The starting design is a 66-residue minibinder that lays two helices and their flanking loops against its target, restriction endonuclease subunit S from Pseudomonadota.

Starting design: EIDFKKFKHISPEELLQMIRDVVFGIPFDPAPYGGKTLEEVEEEDFEEIVRRDNRGESRDREEEER

Target: MIALSEVTRQLTDRNGARFDRDLVMGVTKAEGIVPMREHVVAEDINRYLVLPPNGFAYNPMRINIGSIAMSEHEHDVIVSPDYVVFACKEDKLHPRFLNHLRRTKAWADFMTIAGNGSVRVRIYYASLAEFEFHLPPLDEQRAIIEVLDDAEREIAALEAERAALAKQRDALATELLTGRLRVPQAEAAP

Predicted structure:
């Protein structure tokens, strides 16, 4: 068992004048690190935090619902100083291993404890970094990542198949409903 | 499928639990958020973050963690 503080560090490097508004990002649960919509960008981005490739950013008010993501951009991006930015010490913790770990029930249970069961409590890095977990060596971390990536691909493939079948079912239902009230030219539409 | 003998430091039970967690995810509960969807909560958060940044109300994390 180790604490996250032993294998990560908070990042506080600021943008200054380095990056333009098109690199301002936000954090979502489903899509990760995404561009902020053009109408939702601050006037002054000099204070924005630099988020490097494989770095993590999260909303301290919303980490309990999964508002945390690893950057998959191949270049630095910037995020509001309202986010917390941290990175793995990669000689000890593989970023993709942590990117899976944040999806675990153990992680979610810790977020509940750290927030005292309240959705108003912000969880900053010092509190987050107290999370304790079983960390295997890097070579085993990579093997675990492969297993979890494979599981994700299998689930994504099954979900895509289910969505296609649901679309076919909806099309059939529509045809049956319109078939009862059939007009002479309805089936000619390609 | 999985060759558990490859894994010397993680138990088969721990690995299977991680797989289950990845497969099922962490569900979003709308009740504490007034019945709002996750998308609605996240959109409101983006807008609030920008308003705070423009007002100079964003907090230095180092100051808050002292």
């Amino acid at each position: 068992m180790i604490a996250l503080s032993e294998v990560t560090r908070q990042l506080t490097d600021r943008n200054g004048a380095r990056f333009d508004r098109d690199l301002v990002m936000g954090v979502t649960k489903a899509e990760g690190i995404v561009p902020m919509r053009e109408h939702v960008v601050a006037e002054d981005i000099n204070r924005y935090l630099v988020l490097p490739p494989n770095g993590f950013a999260y909303n301290p008010m919303r980490i309990n619902i999964g508002s945390i993501a690893m950057s998959e951009h191949e270049h630095d991006v910037i995020v509001s100083p309202d986010y917390v930015v941290f990175a793995c010490k990669e000689d000890k913790l593989h970023p993709r291993f942590l990117n899976h770990l944040r999806r675990t029930k153990a992680w979610a249970d810790f977020m509940t404890i750290a927030g005292n069961g309240s959705v108003r409590v912000r969880i900053y890095y010092a509190s987050l970094a107290e999370f304790e977990f079983h960390l295997p060596p890097l070579d085993e971390q990579r093997a675990i990542i492969e297993v979890l990536d494979d599981a994700e691909r299998e689930i994504a493939a099954l979900e895509a198949e289910r969505a296609a079948l649901a679309k076919q079912r909806d099309a059939l239902a529509t045809e049956l409903l319109t078939g009862r009230l059939r007009v002479p030219q309805a089936e000619a539409a390609p | 499928e999985i060759d558990f003998k490859k894994f010397k430091h993680i138990s088969p039970e721990e690995l299977l639990q991680m797989i289950r967690d990845v497969v099922f995810g962490i569900p979003f509960d709308p009740a504490p958020y007034g019945g709002k969807t996750l998308e609605e909560v996240e959109e409101e958060d983006f807008e609030e973050i920008v308003r705070r940044d423009n007002r100079g109300e964003s907090r230095d994390r180092e100051e808050e963690e002292r």

The binder's opening loop hydrogen-bonds to target E140, and its first helix covers the hydrophobic target residues I144, V147, L148 and I155. The connecting loop crosses target I65 and V119. The second helix follows a more polar surface, forming salt bridges with target R37, R62 and D82.

All structures and binding outcomes here come from computation, not experiment. Each variant is made from and compared with the template, the best design so far.

## Variant 1

Does F7Y/D21F/I26L sacrifice binding strength? Yes, predicted strength falls sharply.

Binder Y7 keeps phenylalanine's contacts with target E140, A143 and I144. In the first helix, F21 cannot make aspartate's hydrogen bond to the target K105 backbone, while loop residue L26 lets go of target K29, R103 and A108. These neighbouring losses may explain the decline.

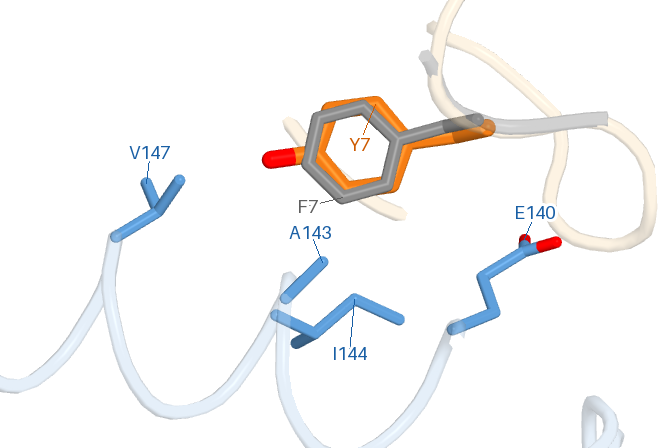
F7Y beside target E140, A143, I144 and V147, with the old side chain gray, the new one orange and target residues blue. Dashes in these pictures mark polar contacts in a single prediction; the text counts only contacts that most of the models share.

## Variant 2

True or false: H9F/E47M/D53V changes binding very little? False; modelled binding deteriorates greatly.

In the opening loop, F9 loses histidine's side-chain hydrogen bond to target E140. In the second helix, V53 cannot hydrogen-bond to target Y48 and S80, and M47 gives up a faint contact with target V40. The binder also shifts, loosening its connecting loop.

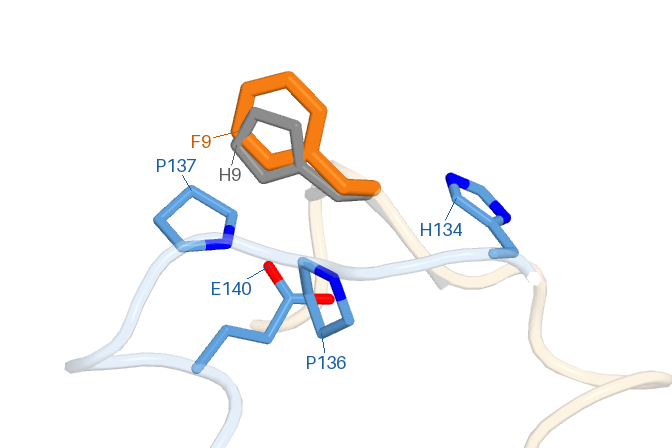
H9F near target H134, P136, P137 and E140.

## Variant 3

How does H9Y/L38V/D60L change affinity? It raises predicted affinity, and this variant becomes the template.

Binder Y9 still rests against target P136, P137 and E140, though only its backbone now hydrogen-bonds to E140. In the second helix, V38 keeps target K29 and adds I65, while binder E42 and D45 gain hydrogen bonds to target S67 and N59, respectively. A better-seated helix may outweigh the loss of binder D60's salt bridge with target R14.

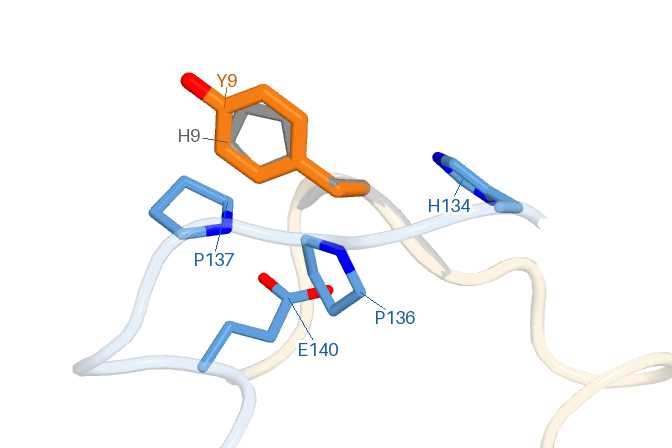
H9Y near target H134, P136, P137 and E140.

## Variant 4

Does I19L/F28L/V50Y bind more tightly than the template? No; computed binding is much weaker.

In the first helix, L19 keeps target L148 but loses V147, while loop residue L28 still meets target I65. Binder Y50 reaches target H39, but binder F46 leaves target V40. The bulky tyrosine may crowd this part of the second helix.

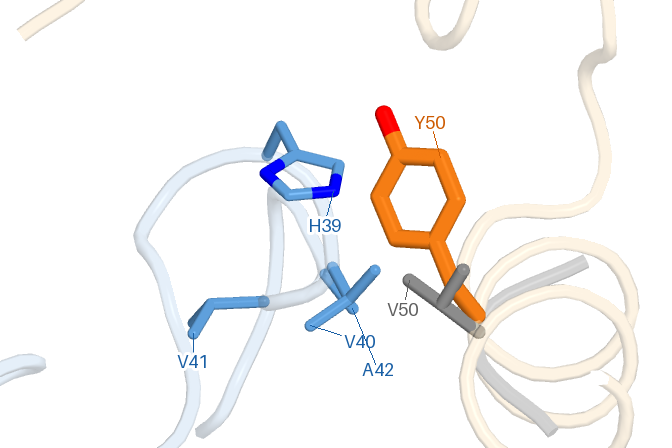
V50Y beside target H39, V40, V41 and A42.

## Variant 5

Is F7W/K8D/I49A predicted to strengthen or weaken binding? It is predicted to weaken it severely.

The binder cannot be placed reliably, so explanations rest on the template. There, binder K8 bonds through its backbone to target E140, which an aspartate might repel. Alanine would also remove most of binder I49's packing against target D82 and Y83.

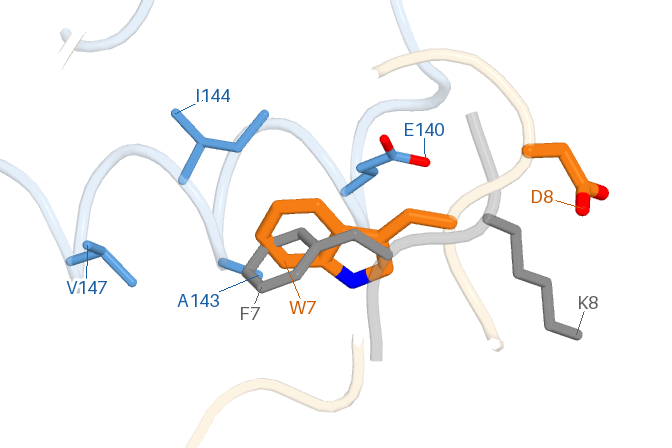
F7W/K8D near target E140, A143, I144 and V147.

## Variant 6

Does Y9E/I19V/Y33F damage binding? It does; predicted binding suffers.

Binder E9 loses packing against target P136 and E140, and the shorter V19 only grazes target V147 and L148. In the connecting loop, F33 still covers target I65 and V119 but lacks the hydroxyl for bonding to target N64. Any of these losses could contribute.

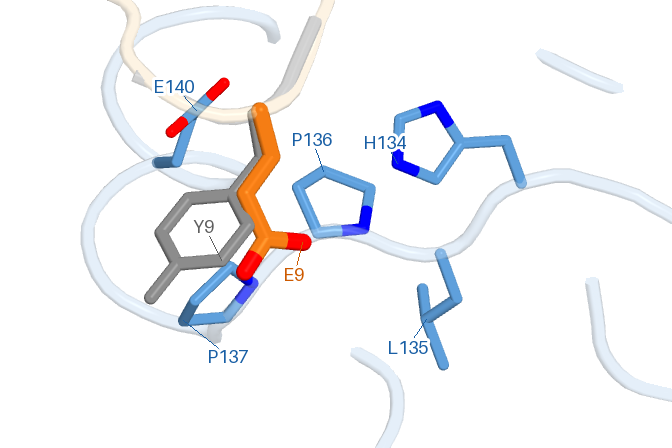
Y9E near target P136, P137 and E140.

## Variant 7

Does D21N/E39L/R59E sacrifice binding strength? Yes, the predicted loss is large.

No dependable bound arrangement emerges. In the template, binder D21 bonds to the target K105 backbone, binder E39 brushes target A30, and binder R59 lies near target R47. Reversing the charge at 59 looks helpful on paper, so these contacts leave the result unexplained.

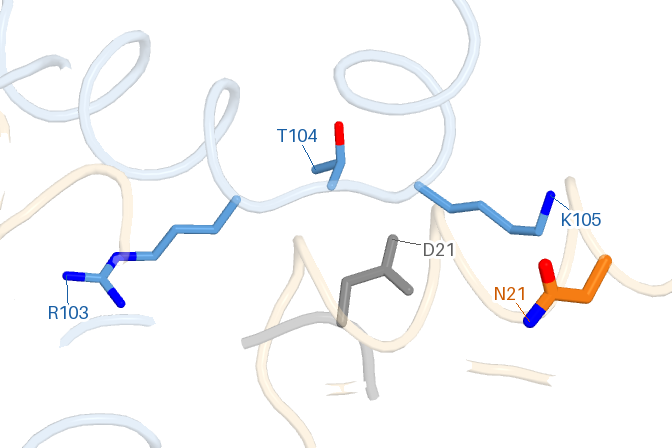
D21N laid onto the template's pose, near target R103, T104 and K105.

## Variant 8

True or false: V41A/R52I/E65Y changes binding very little? False; computed binding deteriorates.

In the second helix, A41 scarcely reaches target R62 and I65, which valine packs against, and I52 forfeits arginine's salt bridge with target D82. Binder position 65 makes no lasting contact before or after, so the helix mutations are the likelier causes.

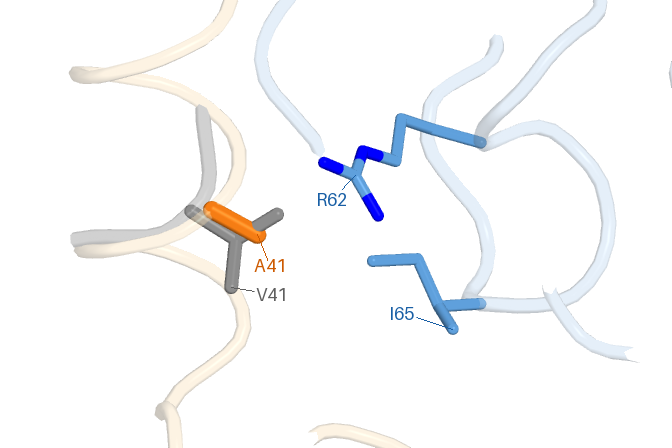
V41A beside target R62 and I65.

## Variant 9

How does V23L/Y33R/E65R change affinity? It is expected to lower it substantially.

In the first helix, L23 keeps target I155 and adds A151, while the tail's R65 stays free. Binder R33, however, loses tyrosine's hold on target N64, I65 and V119. A flexible, charged side chain is probably a poor substitute for a ring on this largely hydrophobic patch.

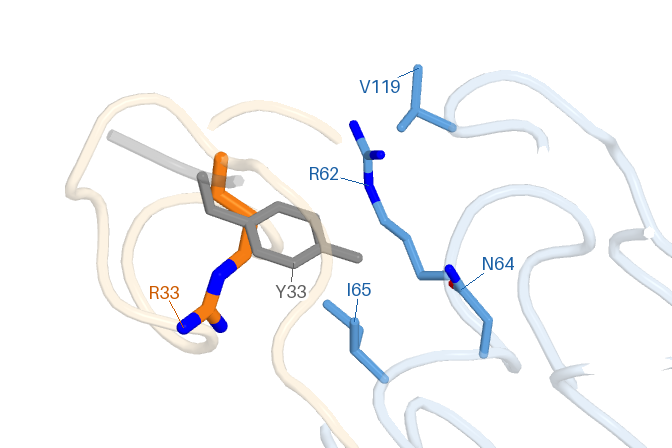
Y33R near target R62, N64, I65 and V119.

## Variant 10

Does F28Y/D53E/E65N bind more tightly than the template? No, predicted binding is essentially unchanged, and the template stays.

Binder Y28 keeps target I65, and binder N65 remains unengaged. The longer E53 trades hydrogen bonds with target Y48 and S80 for added packing on target A42 and P81. The gains and losses may roughly cancel.

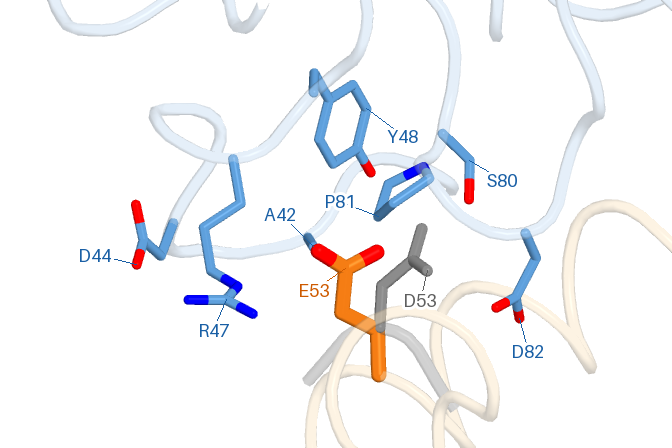
D53E near target A42, Y48, S80 and P81.

## Variant 11

Is Y9L/R52A/R61L predicted to strengthen or weaken binding? The prediction is much weaker binding.

Binder L9 still meets target P136 and P137 but no longer packs against target E140. Binder A52 loses the salt bridge to target D82, and binder L61 drops a slight contact with target Y124. As in variant 8, removing R52 accompanies a decline, suggesting its charge is useful.

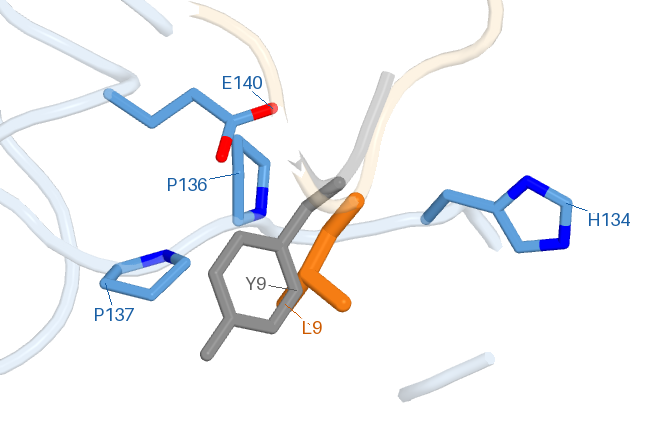
Y9L near target H134, P136, P137 and E140.

## Variant 12

Does F7W/Y9K/I10Y damage binding? It does; modelled binding weakens.

All three mutations lie in the opening loop. W7 retains phenylalanine's partners, and Y10 adds packing on target F97, H134 and P136, plus a hydrogen bond to the H134 backbone. K9 loses packing on target P137 and E140, which may cost more than Y10 gains.

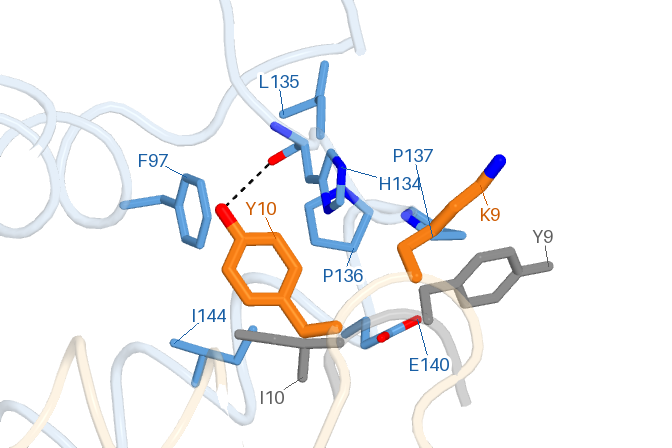
Y9K/I10Y near target F97, H134, P136, P137 and E140.

## Variant 13

Does Y9I/D45K/I49K sacrifice binding strength? Yes, computed strength drops steeply.

The binder's placement becomes uncertain. In the template, binder D45 pairs with target R62 and hydrogen-bonds to target N59, so lysine there plausibly turns attraction into repulsion. Binder K49 also puts a charge where isoleucine packs against target Y83, and binder I9 removes an aromatic ring.

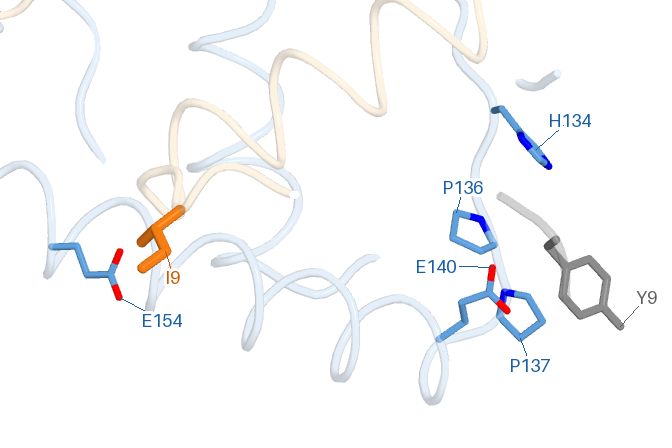
Y9I laid onto the template's pose, near target P136, P137 and E140.

## Variant 14

True or false: V38D/F46Q/S58G changes binding very little? False; predicted binding is far poorer.

The modelled complex is too uncertain to show new contacts. In the template, binder V38 leans on target K29 and I65, and binder F46 on target M36 and V40. Making both polar probably undermines the second helix's grip, while glycine removes binder S58's side chain beside target P81 and D82.

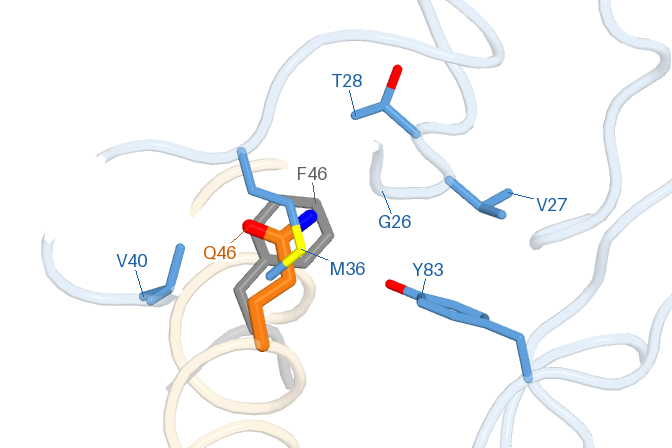
F46Q near target V27, T28, M36 and V40.

## Variant 15

How does Y9M/E43Q/D45N change affinity? It lowers predicted affinity.

Binder Q43 exchanges a salt bridge with target R37 for a hydrogen bond to target H39. Binder N45 hydrogen-bonds to target R62 but loses the charge pairing and the bond to target N59. Amides may suit these arginines less well than acids, although binder M9 also loses packing on target P137 and E140.

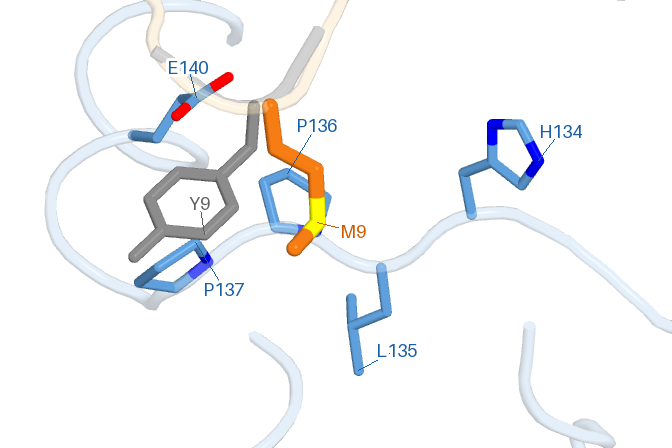
Y9M near target P136, P137 and E140.

## Variant 16

Does I2F/E39V/E43A bind more tightly than the template? No; it is expected to bind far more weakly.

The variant has no trustworthy position on the target. Alanine cannot keep binder E43's salt bridge with target R37, and binder F2 may fit poorly where isoleucine meets target V147. Binder E39 is also replaced in variant 7, so it may matter more than its slight contact suggests.

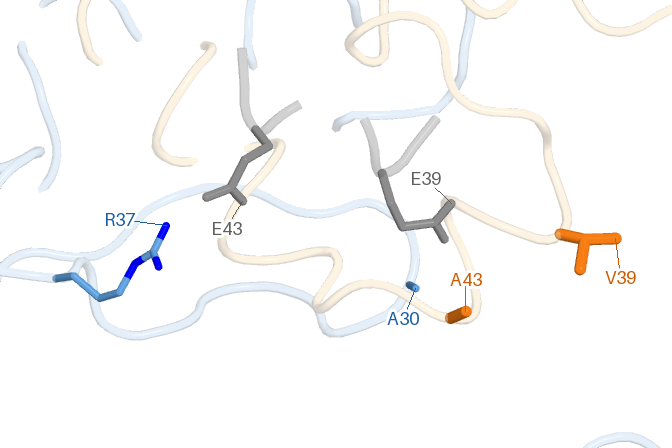
E39V/E43A laid onto the template's pose, near target A30 and R37.

## Variant 17

Is F7R/E42R/E65L predicted to strengthen or weaken binding? It is predicted to weaken it greatly.

How this variant sits is unresolved. Arginine would put a charge where binder F7 covers target A143 and I144. It is also unlikely to replace binder E42 as a hydrogen-bond acceptor for target S67 and the K29 backbone.

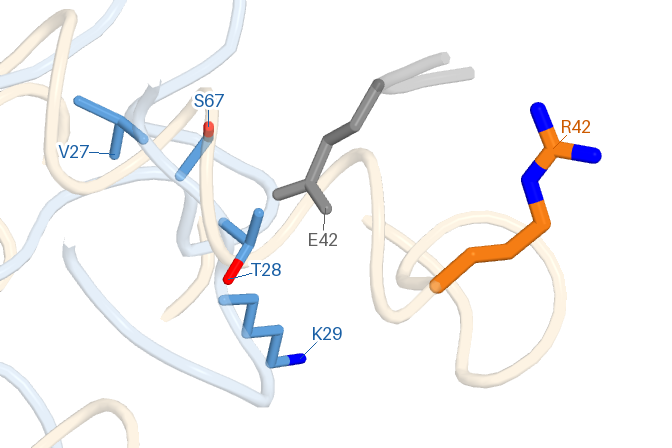
E42R laid onto the template's pose, near target V27, T28, K29 and S67.

## Variant 18

Does E1M/I26Q/V50A damage binding? It doesn't; predicted binding improves, and the mutations are kept.

In the connecting loop, I26 only skims the target, whereas Q26 hydrogen-bonds to the target R103 backbone and packs against target T104, K105 and A108. Binder A50 keeps target V40 but gives up V41 and A42, binder E47 settles onto target V40, and binder M1 stays free. Glutamine's amide is a plausible source of the gain, though it is not tested alone.

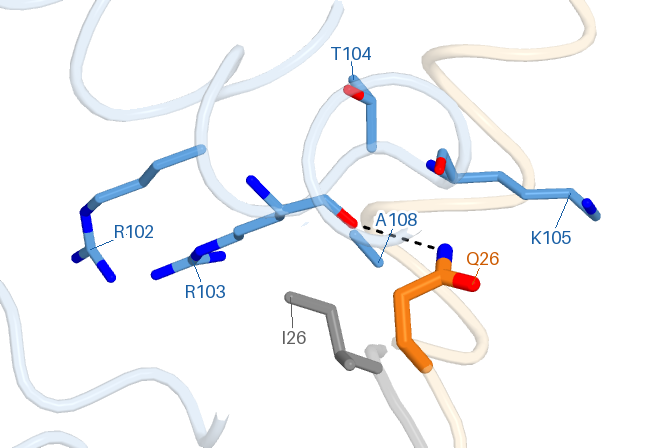
I26Q near target R103, T104, K105 and A108.

## The resulting design

The best design overall carries E1M/H9Y/I26Q/L38V/V50A/D60L and is predicted to bind far better than the starting design, with a confidently modelled interface.

Final design: MIDFKKFKYISPEELLQMIRDVVFGQPFDPAPYGGKTVEEVEEEDFEEIARRDNRGESRLREEEER

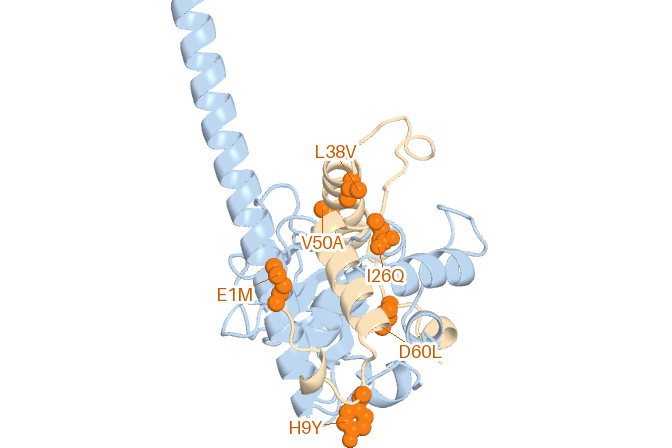
The final complex, with the target pale blue, the binder pale orange and side chains that differ from the start as orange spheres.

## What the predictions favor

Because the mutations come in groups, preferences at single positions are inferences. Along the target helix from E140 to I155, the predictions favor hydrophobic binder residues: F7, I10, L15, M18, I19, V22 and V23. Tyrosine appears to suit binder position 9, against target P136 and P137. Binder D21 and Q26 supply polar groups for the target backbone at K105 and R103, while binder Y33 offers a ring to target I65 and V119 and a hydroxyl to target N64.

On the second helix, the predictions favor acids at 42, 43 and 45, facing target S67, R37 and R62 respectively, and arginine at 52, facing target D82. Between them, binder V38, V41, F46 and I49 provide hydrophobic packing. A small residue seems enough at position 50, and either acid seems acceptable at 53.

The predictions argue against neutralizing or reversing the salt-bridging charges, placing charges on the hydrophobic patches, and shrinking the side chains at binder positions 19, 41 and 49. Added bulk can bring new contacts without improving predicted binding, so each gain needs weighing against what is lost elsewhere.